Target, a bacterial DUF503 domain-containing protein: MIIGVRTFDLYIPGCRSLKEKRFVVKSLRDKIRSRFNVSVAEVDHHDLWQRVKIAVVVVNTSADYTNGLLDKVLQIVESERRVNIIEIQTELL

Starting antibody Fv, heavy and light variable domains: VH: EVQLEESGGGLVTPGGSLRLSCAASGYTLSNHHMSWVRQTPEKRLEWVAFIRPLSSRTSYPDTVKGRFTISRDDAKNTLYLQMSSLQSEDTAMYYCTRINIILKDYWGRGTTLTVSS VL: QAVVTQESALTTSPGETVTLTCRSSTGAITDRDHANWVQEKPDHLFTGLIGATRNRLAGVPVRFSGSLIGGKAALTITGAQTEDEAIYFCALYSGPRWVFGGGTKLTVL

Folding the sequences together gives this model.
Amino acid sequence: MIIGVRTFDLYIPGCRSLKEKRFVVKSLRDKIRSRFNVSVAEVDHHDLWQRVKIAVVVVNTSADYTNGLLDKVLQIVESERRVNIIEIQTELL
Amino acid sequence: EVQLEESGGGLVTPGGSLRLSCAASGYTLSNHHMSWVRQTPEKRLEWVAFIRPLSSRTSYPDTVKGRFTISRDDAKNTLYLQMSSLQSEDTAMYYCTRINIILKDYWGRGTTLTVSS
Amino acid sequence: QAVVTQESALTTSPGETVTLTCRSSTGAITDRDHANWVQEKPDHLFTGLIGATRNRLAGVPVRFSGSLIGGKAALTITGAQTEDEAIYFCALYSGPRWVFGGGTKLTVL
């Protein structure tokens, strides 16, 4: 059993409220979940308007498939023009 | 303590090739955007290469595109800049950098490239 | 492509407040340009000061602040000190591109 976890520490330029942040985060989460069978959660920076950390979690039997799927998720995050990636961490458990 | 240390600079004739290395300690290179920035003899700073976290996605300004390649060896925690078709205008001090809009910036000490006949 | 313009030189005195500016040829600088400020001291010592317009980076003295003023990015040094004599570069980020200004030489007399 392989559990793939990738965290994305993101900056949201020009975001001026928690409500506006939630809209951006929901949109990004929905894009990811529409393409892949993964869990997506906001895991840090809940009080900050321009910062969010999201975690993407997938369970599989193959490390190669897990890494490939997480790389496709990374491409979605990189394509989201409303956010900038500050830091990424990856763990396979 | 984070340290970035560049090496591999030297004197090259026009048209030559050289590879710069940047050894990192105190943090994991692949978790961050990494860049090479050069300072010309005229003291101007120029971005010359960019690599995204965890990927082979790279970007270059038009002035070096096709001649310079940034890469990363995750096992050695080392960043590279492969340079070819070197011109006199490539003469500069080259810095390995983690320039971030939020997190602390890290700059290496620099390594000098001189392109001269 | 954007051209980033800074004052070439400024002179101040210890204890004075001085403001350096950064202008883009493509229009007003906004928070989406992620203006950064970097200090260069002799022997190629580079220190990041400000990120994302106004975020003071870790270890940077509180006398340094970043802002947007009249469509320009600004670095303000409140109560300048003699050790602040340096070259200050503005940089704009539009991932993956960094565009540096020409630098402002600050003299503190």
């Amino acid at each position: 059993m392989i559990i793939g976890v990738r965290t994305f520490d993101l900056y949201i330029p020009g975001c001026r409220s928690l409500k506006e942040k939630r809209f951006v985060v929901k949109s990004l989460r929905d894009k990811i979940r529409s393409r892949f069978n993964v869990s997506v959660a906001e895991v840090d920076h809940h009080d900050l308007w321009q910062r969010v950390k999201i975690a993407v979690v997938v369970v599989n039997t193959s490390a190669d498939y897990t890494n490939g799927l997480l790389d496709k998720v990374l491409q979605i995050v990189e394509s989201e023009r409303r956010v900038n990636i500050i830091e990424i961490q990856t763990e396979l458990l | 303590e984070v340290q970035l240390e560049e090496s591999g600079g030297g004197l090259v004739t026009p048209g030559g090739s050289l590879r710069l290395s940047c050894a990192a300690s105190g943090y994991t290179l692949s978790n961050h955007h990494m860049s090479w920035v050069r300072q010309t003899p005229e003291k101007r700073l120029e971005w010359v290469a960019f690599i995204r976290p965890l990927s082979s996605r790279t970007s270059y300004p038009d002035t070096v595109k096709g001649r310079f390649t940034i890469s990363r060896d995750d096992a050695k925690n080392t960043l590279y800049l492969q340079m070819s078709s070197l011109q006199s205008e490539d003469t500069a001090m080259y810095y390995c950098t983690r320039i971030n809009i939020i997190l602390k910036d890290y700059w290496g000490r620099g390594t000098t490239l001189t392109v001269s006949s | 492509q954007a051209v980033v313009t800074q004052e070439s030189a400024l002179t101040t005195s210890p204890g004075e407040t001085v403001t350096l500016t950064c202008r883009s040829s493509t229009g007003a600088i906004t928070d989406r340009d992620h203006a950064n400020w970097v200090q260069e001291k002799p022997d190629h010592l580079f220190t990041g000061l400000i990120g994302a317009t106004r975020n003071r980076l870790a270890g940077v003295p509180v006398r340094f602040s970043g802002s947007l003023i009249g469509g320009k990015a600004a670095l303000t040094i409140t109560g300048a000190q003699t050790e602040d004599e340096a070259i200050y570069f503005c940089a704009l980020y539009s991932g993956p591109r960094w565009v540096f200004g020409g630098g402002t030489k600050l003299t503190v007399l």

The site centres on the target strand running from Asn84 to Ile88. In the starting design, the heavy chain hydrogen-bonds to the backbone of this strand and packs against its isoleucines and Glu87. Heavy CDR-H2 reaches helical Glu78 on one side, while CDR-H3 and the light chain meet Tyr11 and Pro13 on the other. Numbering is sequential along each chain, and antibody residues are labelled heavy or light. None of these antibodies has been made or assayed, so every structure and binding effect is a computed prediction.

## Heavy 102 with light 31, 34 and 52

Heavy Ile102 to Arg, with light Asp31 to Leu, His34 to Ser and Ala52 to Val, gives a predicted loss. In the starting design, heavy Ile102 packs against target Tyr11 and Ile86, and light His34 and Ala52 also lie against Tyr11. A charged arginine may suit this hydrophobic patch poorly, but the mutant cannot be placed reliably and no single mutation can be blamed.

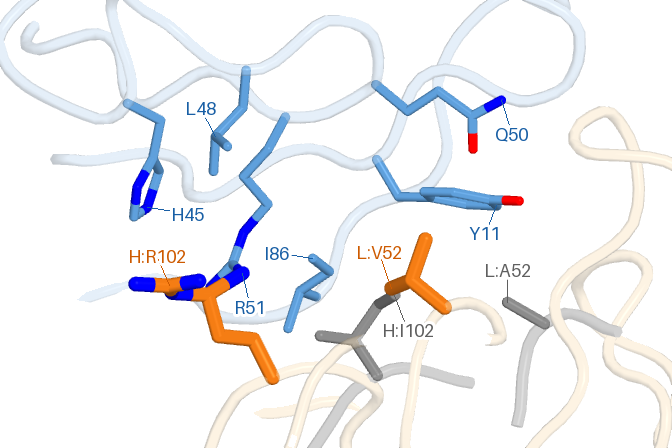
Heavy Ile102 to Arg and light Ala52 to Val near target Tyr11, Arg51 and Ile86, with old side chains gray, new ones orange and target residues blue. Dashes in these pictures mark polar contacts in a single prediction; the discussion ignores those that don't recur across predictions.

## Heavy 54 and 101 with light 52 and 93

Combining heavy Leu54 to Ile and Ile101 to Leu with light Ala52 to Ile and Tyr93 to Gln is predicted to weaken binding. Heavy Leu54 originally rests on target Arg6 and Ile88, while heavy Ile101 and light Ala52 touch Tyr11. The larger side chain at light 52 might crowd that tyrosine, although the model is too uncertain to show it.

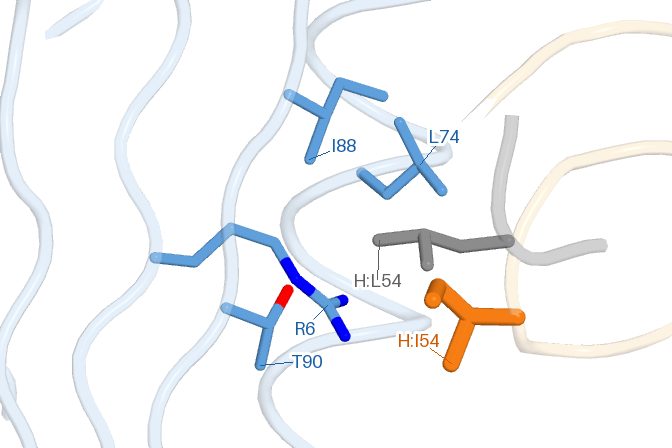
Heavy Leu54 to Ile beside target Arg6, Leu74 and Ile88.

## Heavy 31, 100 and 101

Heavy Asn31 to Asp, Asn100 to Phe and Ile101 to Tyr together bring a predicted loss. The two asparagines supply hydrogen bonds to the backbone of target Ile88 and Ile86, respectively. Phenylalanine has no side-chain group to make such a bond, which may matter, but no dependable complex emerges. The starting design remains the running best.

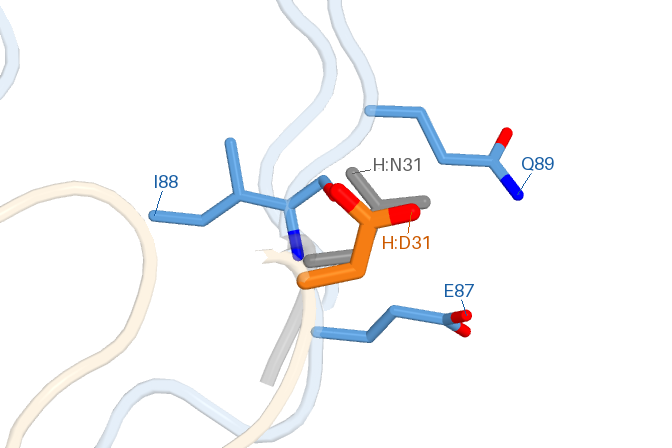
Heavy Asn31 to Asp beside target Glu87, Ile88 and Gln89.

## Light 93

Light Tyr93 to Phe leaves predicted binding about the same, and is not kept. The tyrosine only grazes target Asn84 and the phenylalanine makes no consistent contact, so the hydroxyl appears to contribute little.

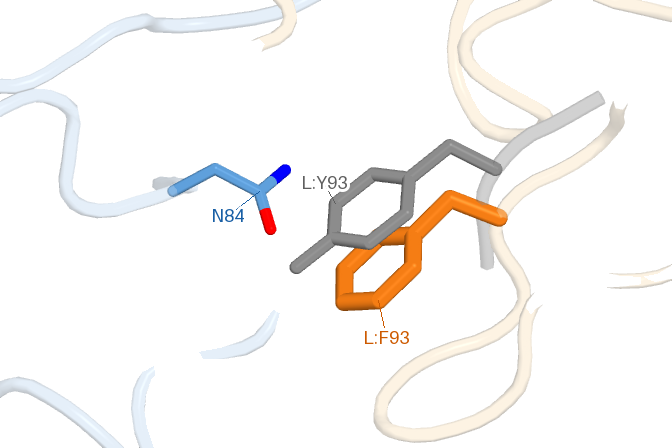
Light Tyr93 to Phe near target Asn84.

## Heavy 102 with light 34 and 97

A predicted gain follows from heavy Ile102 to Val with light His34 to Asn and Arg97 to Lys, and this mutant becomes the running best. The smaller valine preserves packing against target Tyr11 and Ile86. Light Asn34 only brushes Tyr11, Pro13 and Asn84, which the histidine engaged, and light 97 has no regular contact in either form. Heavy Asn31 also loses its bond and packing with Ile88, so the contacts do not account for the gain.

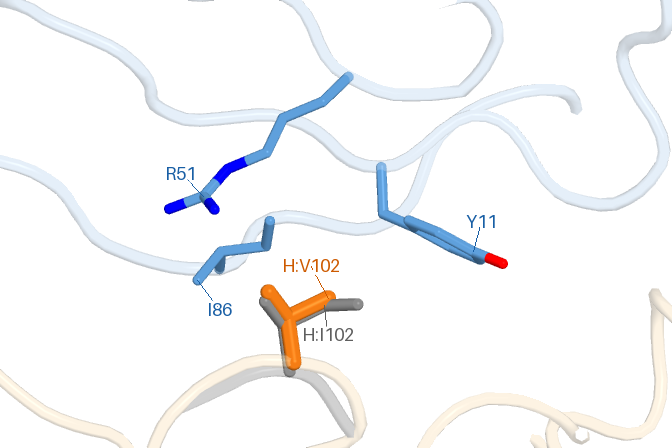
Heavy Ile102 to Val among target Tyr11, Arg51 and Ile86.

## Heavy 31, 53 and 101

Heavy Asn31 to Phe, Pro53 to Gly and Ile101 to Phe produce a large predicted loss. Heavy Pro53 had packed against target Ile88, and heavy Ile101 against Tyr11. Glycine removes the proline ring and may loosen the loop, while two aromatic rings add bulk. Without a trustworthy model, these remain possibilities.

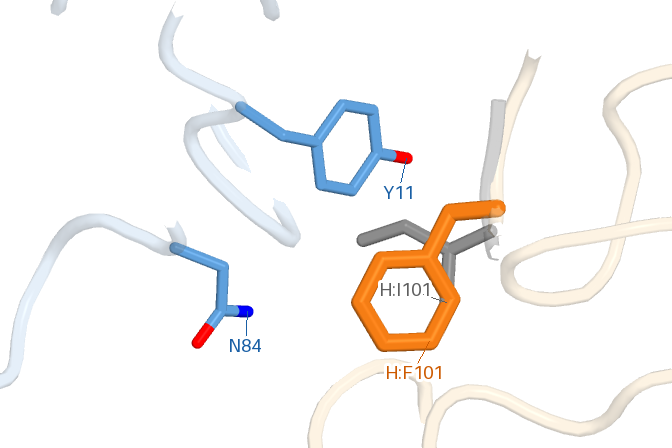
Heavy Ile101 to Phe near target Tyr11 and Asn84, with the mutant laid onto the earlier design's pose.

## Heavy 32

Heavy His32 to Tyr is predicted to strengthen binding and is carried forward. Both rings pack against target Glu87, but the tyrosine also hydrogen-bonds to it, as suits a hydroxyl near a carboxylate. Heavy Asn31 and His33 regain their bonds to the backbone of Ile88 and Ile85, although light Arg32 leaves Pro13. The mutation appears to seat CDR-H1 better along the strand.

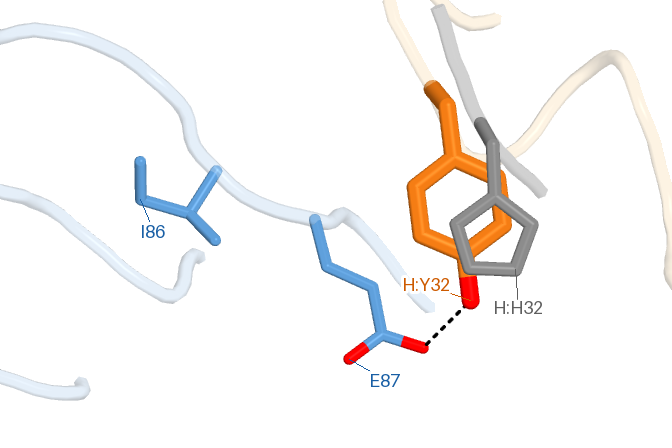
Heavy His32 to Tyr beside target Ile86 and Glu87.

## Light 95

Light Gly95 to Asp yields a large predicted gain and joins the running best. The glycine has no lasting contact, and the aspartate only skims target Asn84. So little contact cannot explain the effect, which might instead arise from the shape or charge of CDR-L3.

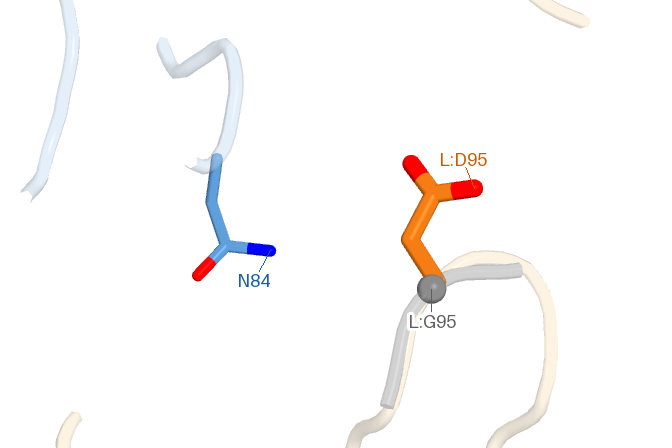
Light Gly95 to Asp near target Asn84.

## Heavy 29 and 101 with light 93 and 94

Heavy Leu29 to Ser and Ile101 to Leu, with light Tyr93 to Phe and Ser94 to His, give a predicted gain, and all four are retained. Heavy Leu101 keeps the contact with target Asn84 but gives up Tyr11 and Ile86, and the other three positions have little or no contact.

Around target Glu78, heavy Ser56 gains a hydrogen bond and heavy Arg52 gains packing, while heavy Arg57 loses its salt bridge. Light Asn34 settles against Pro13, and heavy contacts with Arg6 and the Ile85 backbone lapse. These exchanges do not identify which mutation helps.

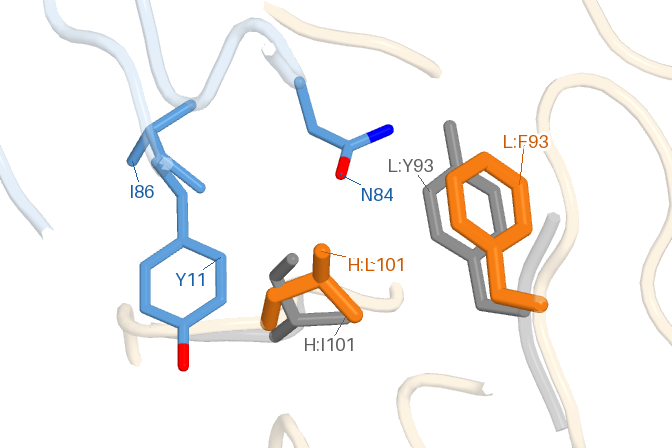
Heavy Ile101 to Leu and light Tyr93 to Phe near target Tyr11, Asn84 and Ile86.

## Heavy 52, 53 and 102 with light 34

Heavy Arg52 to Asn, Pro53 to Lys and Val102 to Tyr, together with light Asn34 to Ile, are predicted to weaken binding greatly. The original residues span the site, touching target Glu78, Ile88, Tyr11, Ile86 and Pro13. Losing the proline or fitting a tyrosine in place of valine could each be costly, but the mutant's placement is too doubtful to decide.

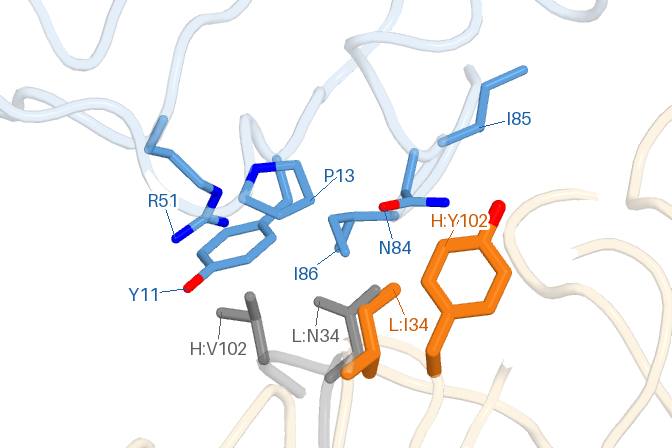
Heavy Val102 to Tyr and light Asn34 to Ile near target Tyr11, Pro13, Asn84 and Ile86, overlaid on the earlier design's pose.

## Heavy 52

Heavy Arg52 to Gly brings a predicted gain and enters the running best. The arginine packs against target Glu78 without a salt bridge, whereas the glycine hardly reaches it. Heavy Ser56 now packs against Leu74, and heavy Ser30 contacts Glu87, taking over the hydrogen bond from heavy Tyr32. Some packing against Ile85 and Ile88 is lost. Removing the long side chain may let the neighbouring loops settle more favourably.

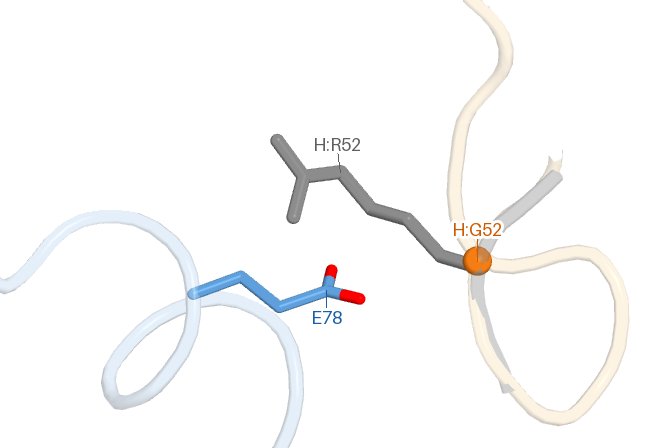
Heavy Arg52 to Gly near target Glu78.

## Heavy 30, 31 and 102 with light 31

Heavy Ser30 to Arg, Asn31 to Met and Val102 to Met, with light Asp31 to Asn, make little predicted difference and are set aside. Heavy Arg30 packs against target Glu87 and Gln89 but lacks the serine's hydrogen bond. Heavy Met31 adds packing on Ile88 and keeps the bond between backbones, which needs no particular side chain. Heavy Met102 covers Tyr11, Arg51 and Ile86 as the valine does, while light Asn31 eases away from Gly14.

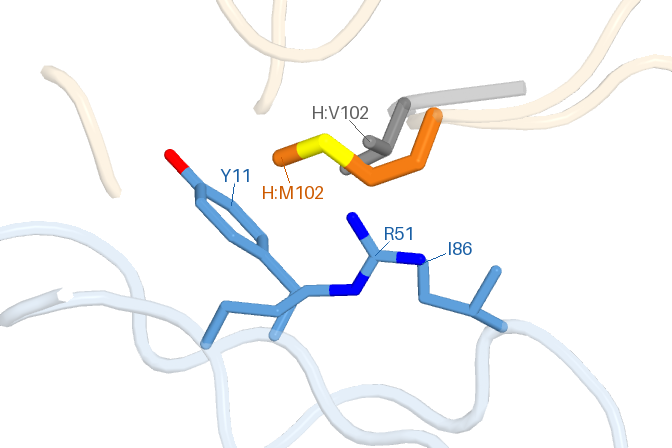
Heavy Val102 to Met among target Tyr11, Arg51 and Ile86.

## Heavy 29

Predicted binding is essentially unchanged by heavy Ser29 to Lys, which is not adopted. Both residues make only glancing contact with target Ile88 and Gln89, consistent with a peripheral position.

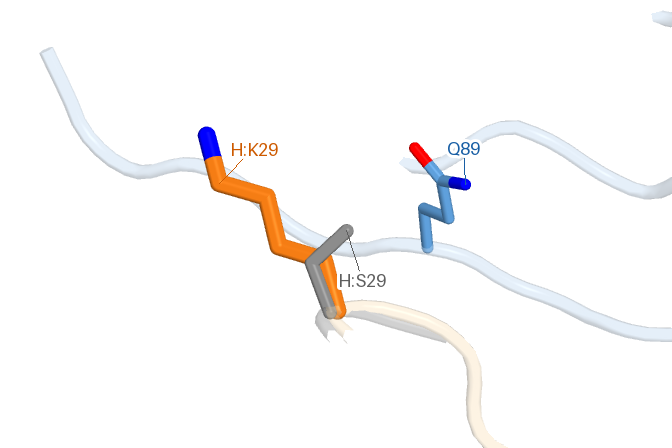
Heavy Ser29 to Lys near target Gln89.

## Heavy 33

Heavy His33 to Asn is predicted to be about neutral, so the histidine stays. The asparagine turns a marginal contact with target Ile85 into a hydrogen bond to its backbone. Heavy Tyr32, however, stops packing against Glu87, which may offset the new bond.

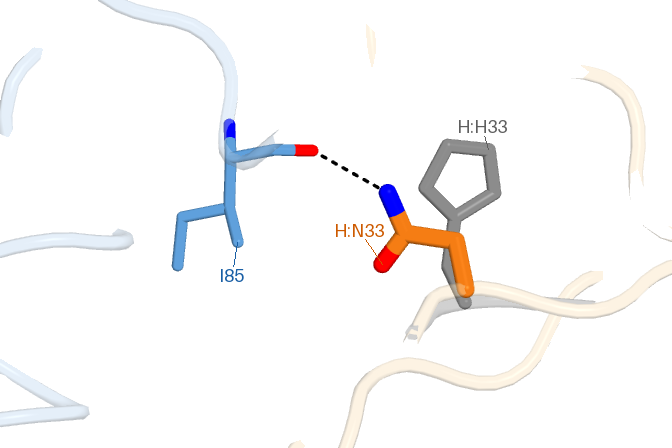
Heavy His33 to Asn beside target Ile85.

## Light 34

Light Asn34 to Ser gives no clear predicted gain or loss and is not retained. The shorter serine gives up packing against target Pro13 and a hydrogen bond to Asn84, and light Asp31 leaves Gly14. Heavy CDR-H2 picks up contacts with Leu74, Gln75 and Ile85, perhaps in compensation.

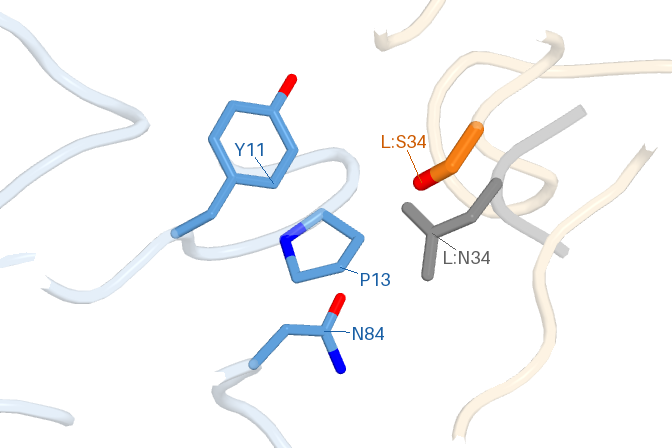
Light Asn34 to Ser near target Tyr11, Pro13 and Asn84.

## Heavy 32 and 100 with light 31

With heavy Tyr32 to Thr and Asn100 to Gln, plus light Asp31 to Ser, predicted binding holds roughly level, and the running best stands. Heavy Thr32 still packs against target Glu87, and heavy Gln100, another amide, keeps the bond to the Ile86 backbone. Heavy Ser30 leaves Glu87 and light Ser31 only brushes Gly14, while the heavy chain gains contacts with Leu74, Gln75 and Ile88.

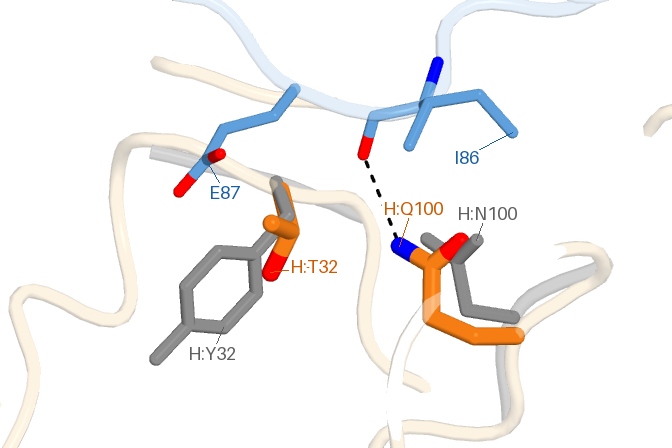
Heavy Tyr32 to Thr and Asn100 to Gln beside target Ile86 and Glu87.

## Heavy 103

Heavy Leu103 to Met has little predicted effect and is left out. The methionine loses the leucine's contact with target Glu87 but still packs against Ile86, suggesting that this hydrophobic contact is the more important one.

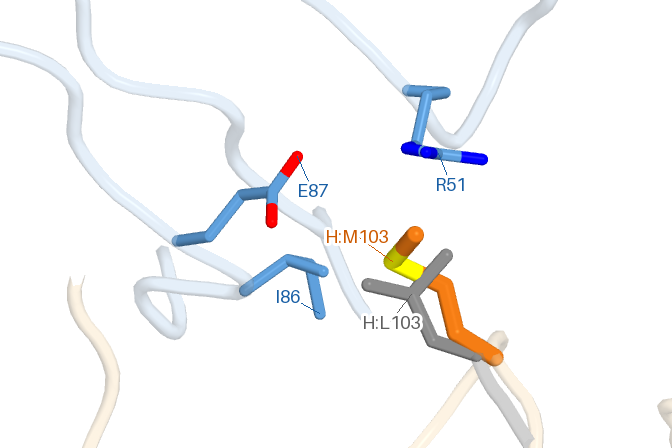
Heavy Leu103 to Met near target Arg51, Ile86 and Glu87.

## Heavy 52, 54, 101 and 103

Heavy Gly52 to Thr, Leu54 to Tyr, Leu101 to Trp and Leu103 to Asp cause a large predicted loss and are discarded. Several contacts nevertheless appear. Heavy Thr52 packs against target Glu78, and heavy Tyr54 extends from Ile88 to Arg6 and Leu74 and hydrogen-bonds to Thr90. Heavy Trp101 stays on Asn84.

Heavy Asp103 forms a salt bridge with Arg51 but abandons Ile86 and Glu87, and heavy Ser30 and Arg57 lose contacts with Glu87 and Glu78. Putting a charge in place of hydrophobic packing, or refilling heavy 52, may outweigh the additions, though neither is isolated here.

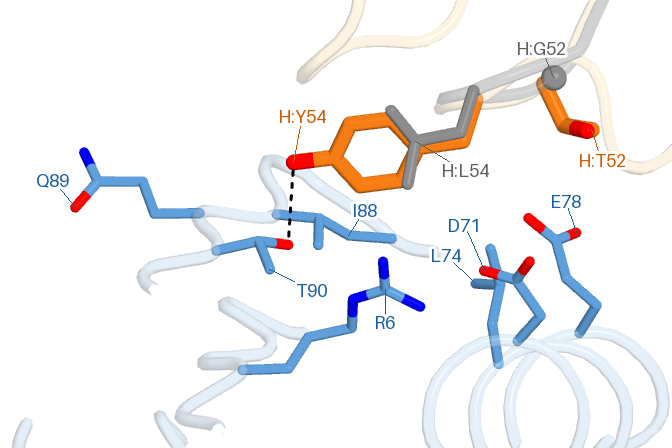
Heavy Leu54 to Tyr and Gly52 to Thr near target Arg6, Leu74, Glu78, Ile88 and Thr90.

## The resulting design

The best design overall is the mutant that introduces heavy Gly52: VH: EVQLEESGGGLVTPGGSLRLSCAASGYTSSNYHMSWVRQTPEKRLEWVAFIGPLSSRTSYPDTVKGRFTISRDDAKNTLYLQMSSLQSEDTAMYYCTRINLVLKDYWGRGTTLTVSS VL: QAVVTQESALTTSPGETVTLTCRSSTGAITDRDNANWVQEKPDHLFTGLIGATRNRLAGVPVRFSGSLIGGKAALTITGAQTEDEAIYFCALFHDPKWVFGGGTKLTVL

It carries heavy Ser29, Tyr32, Gly52, Leu101 and Val102, and light Asn34, Phe93, His94, Asp95 and Lys97. Its interface is modelled with confidence and represents a large predicted gain over the start.

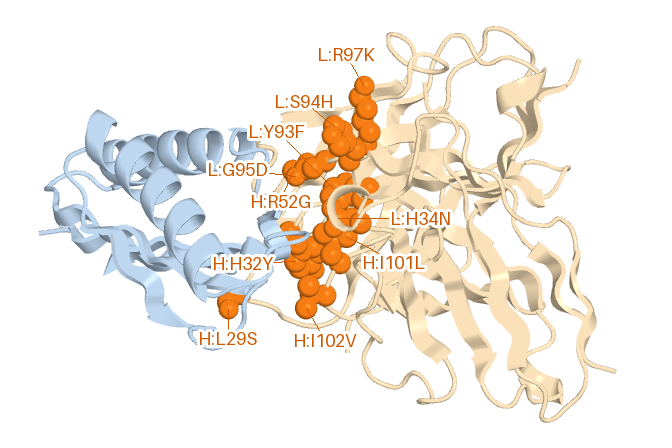
The final complex, with the target pale blue, the antibody pale orange and side chains that differ from the start as orange spheres.

The predictions favour a binder that follows the target strand, bonding to the Ile88 backbone through the backbone of heavy 31 and to the Ile86 backbone through an amide at heavy 100. Aliphatic side chains at heavy 102 and 103 cover Ile86, the former also meeting Tyr11 and Arg51, while heavy Pro53 and Leu54 cover Ile88. The target's glutamates suit polar partners: heavy Ser30 and Tyr32 at Glu87, and heavy Ser56 and Arg57 at Glu78. A small polar residue suffices at light 34. Glycine at heavy 52 and aspartate at light 95 are each favoured on their own, despite making little contact.

The changes to avoid are less certain, because every predicted loss comes from combined mutations. They include replacing heavy Pro53, placing an aromatic ring at heavy 101, enlarging light Ala52, and putting a charge or a bulky ring into the hydrophobic pair at heavy 102 and 103.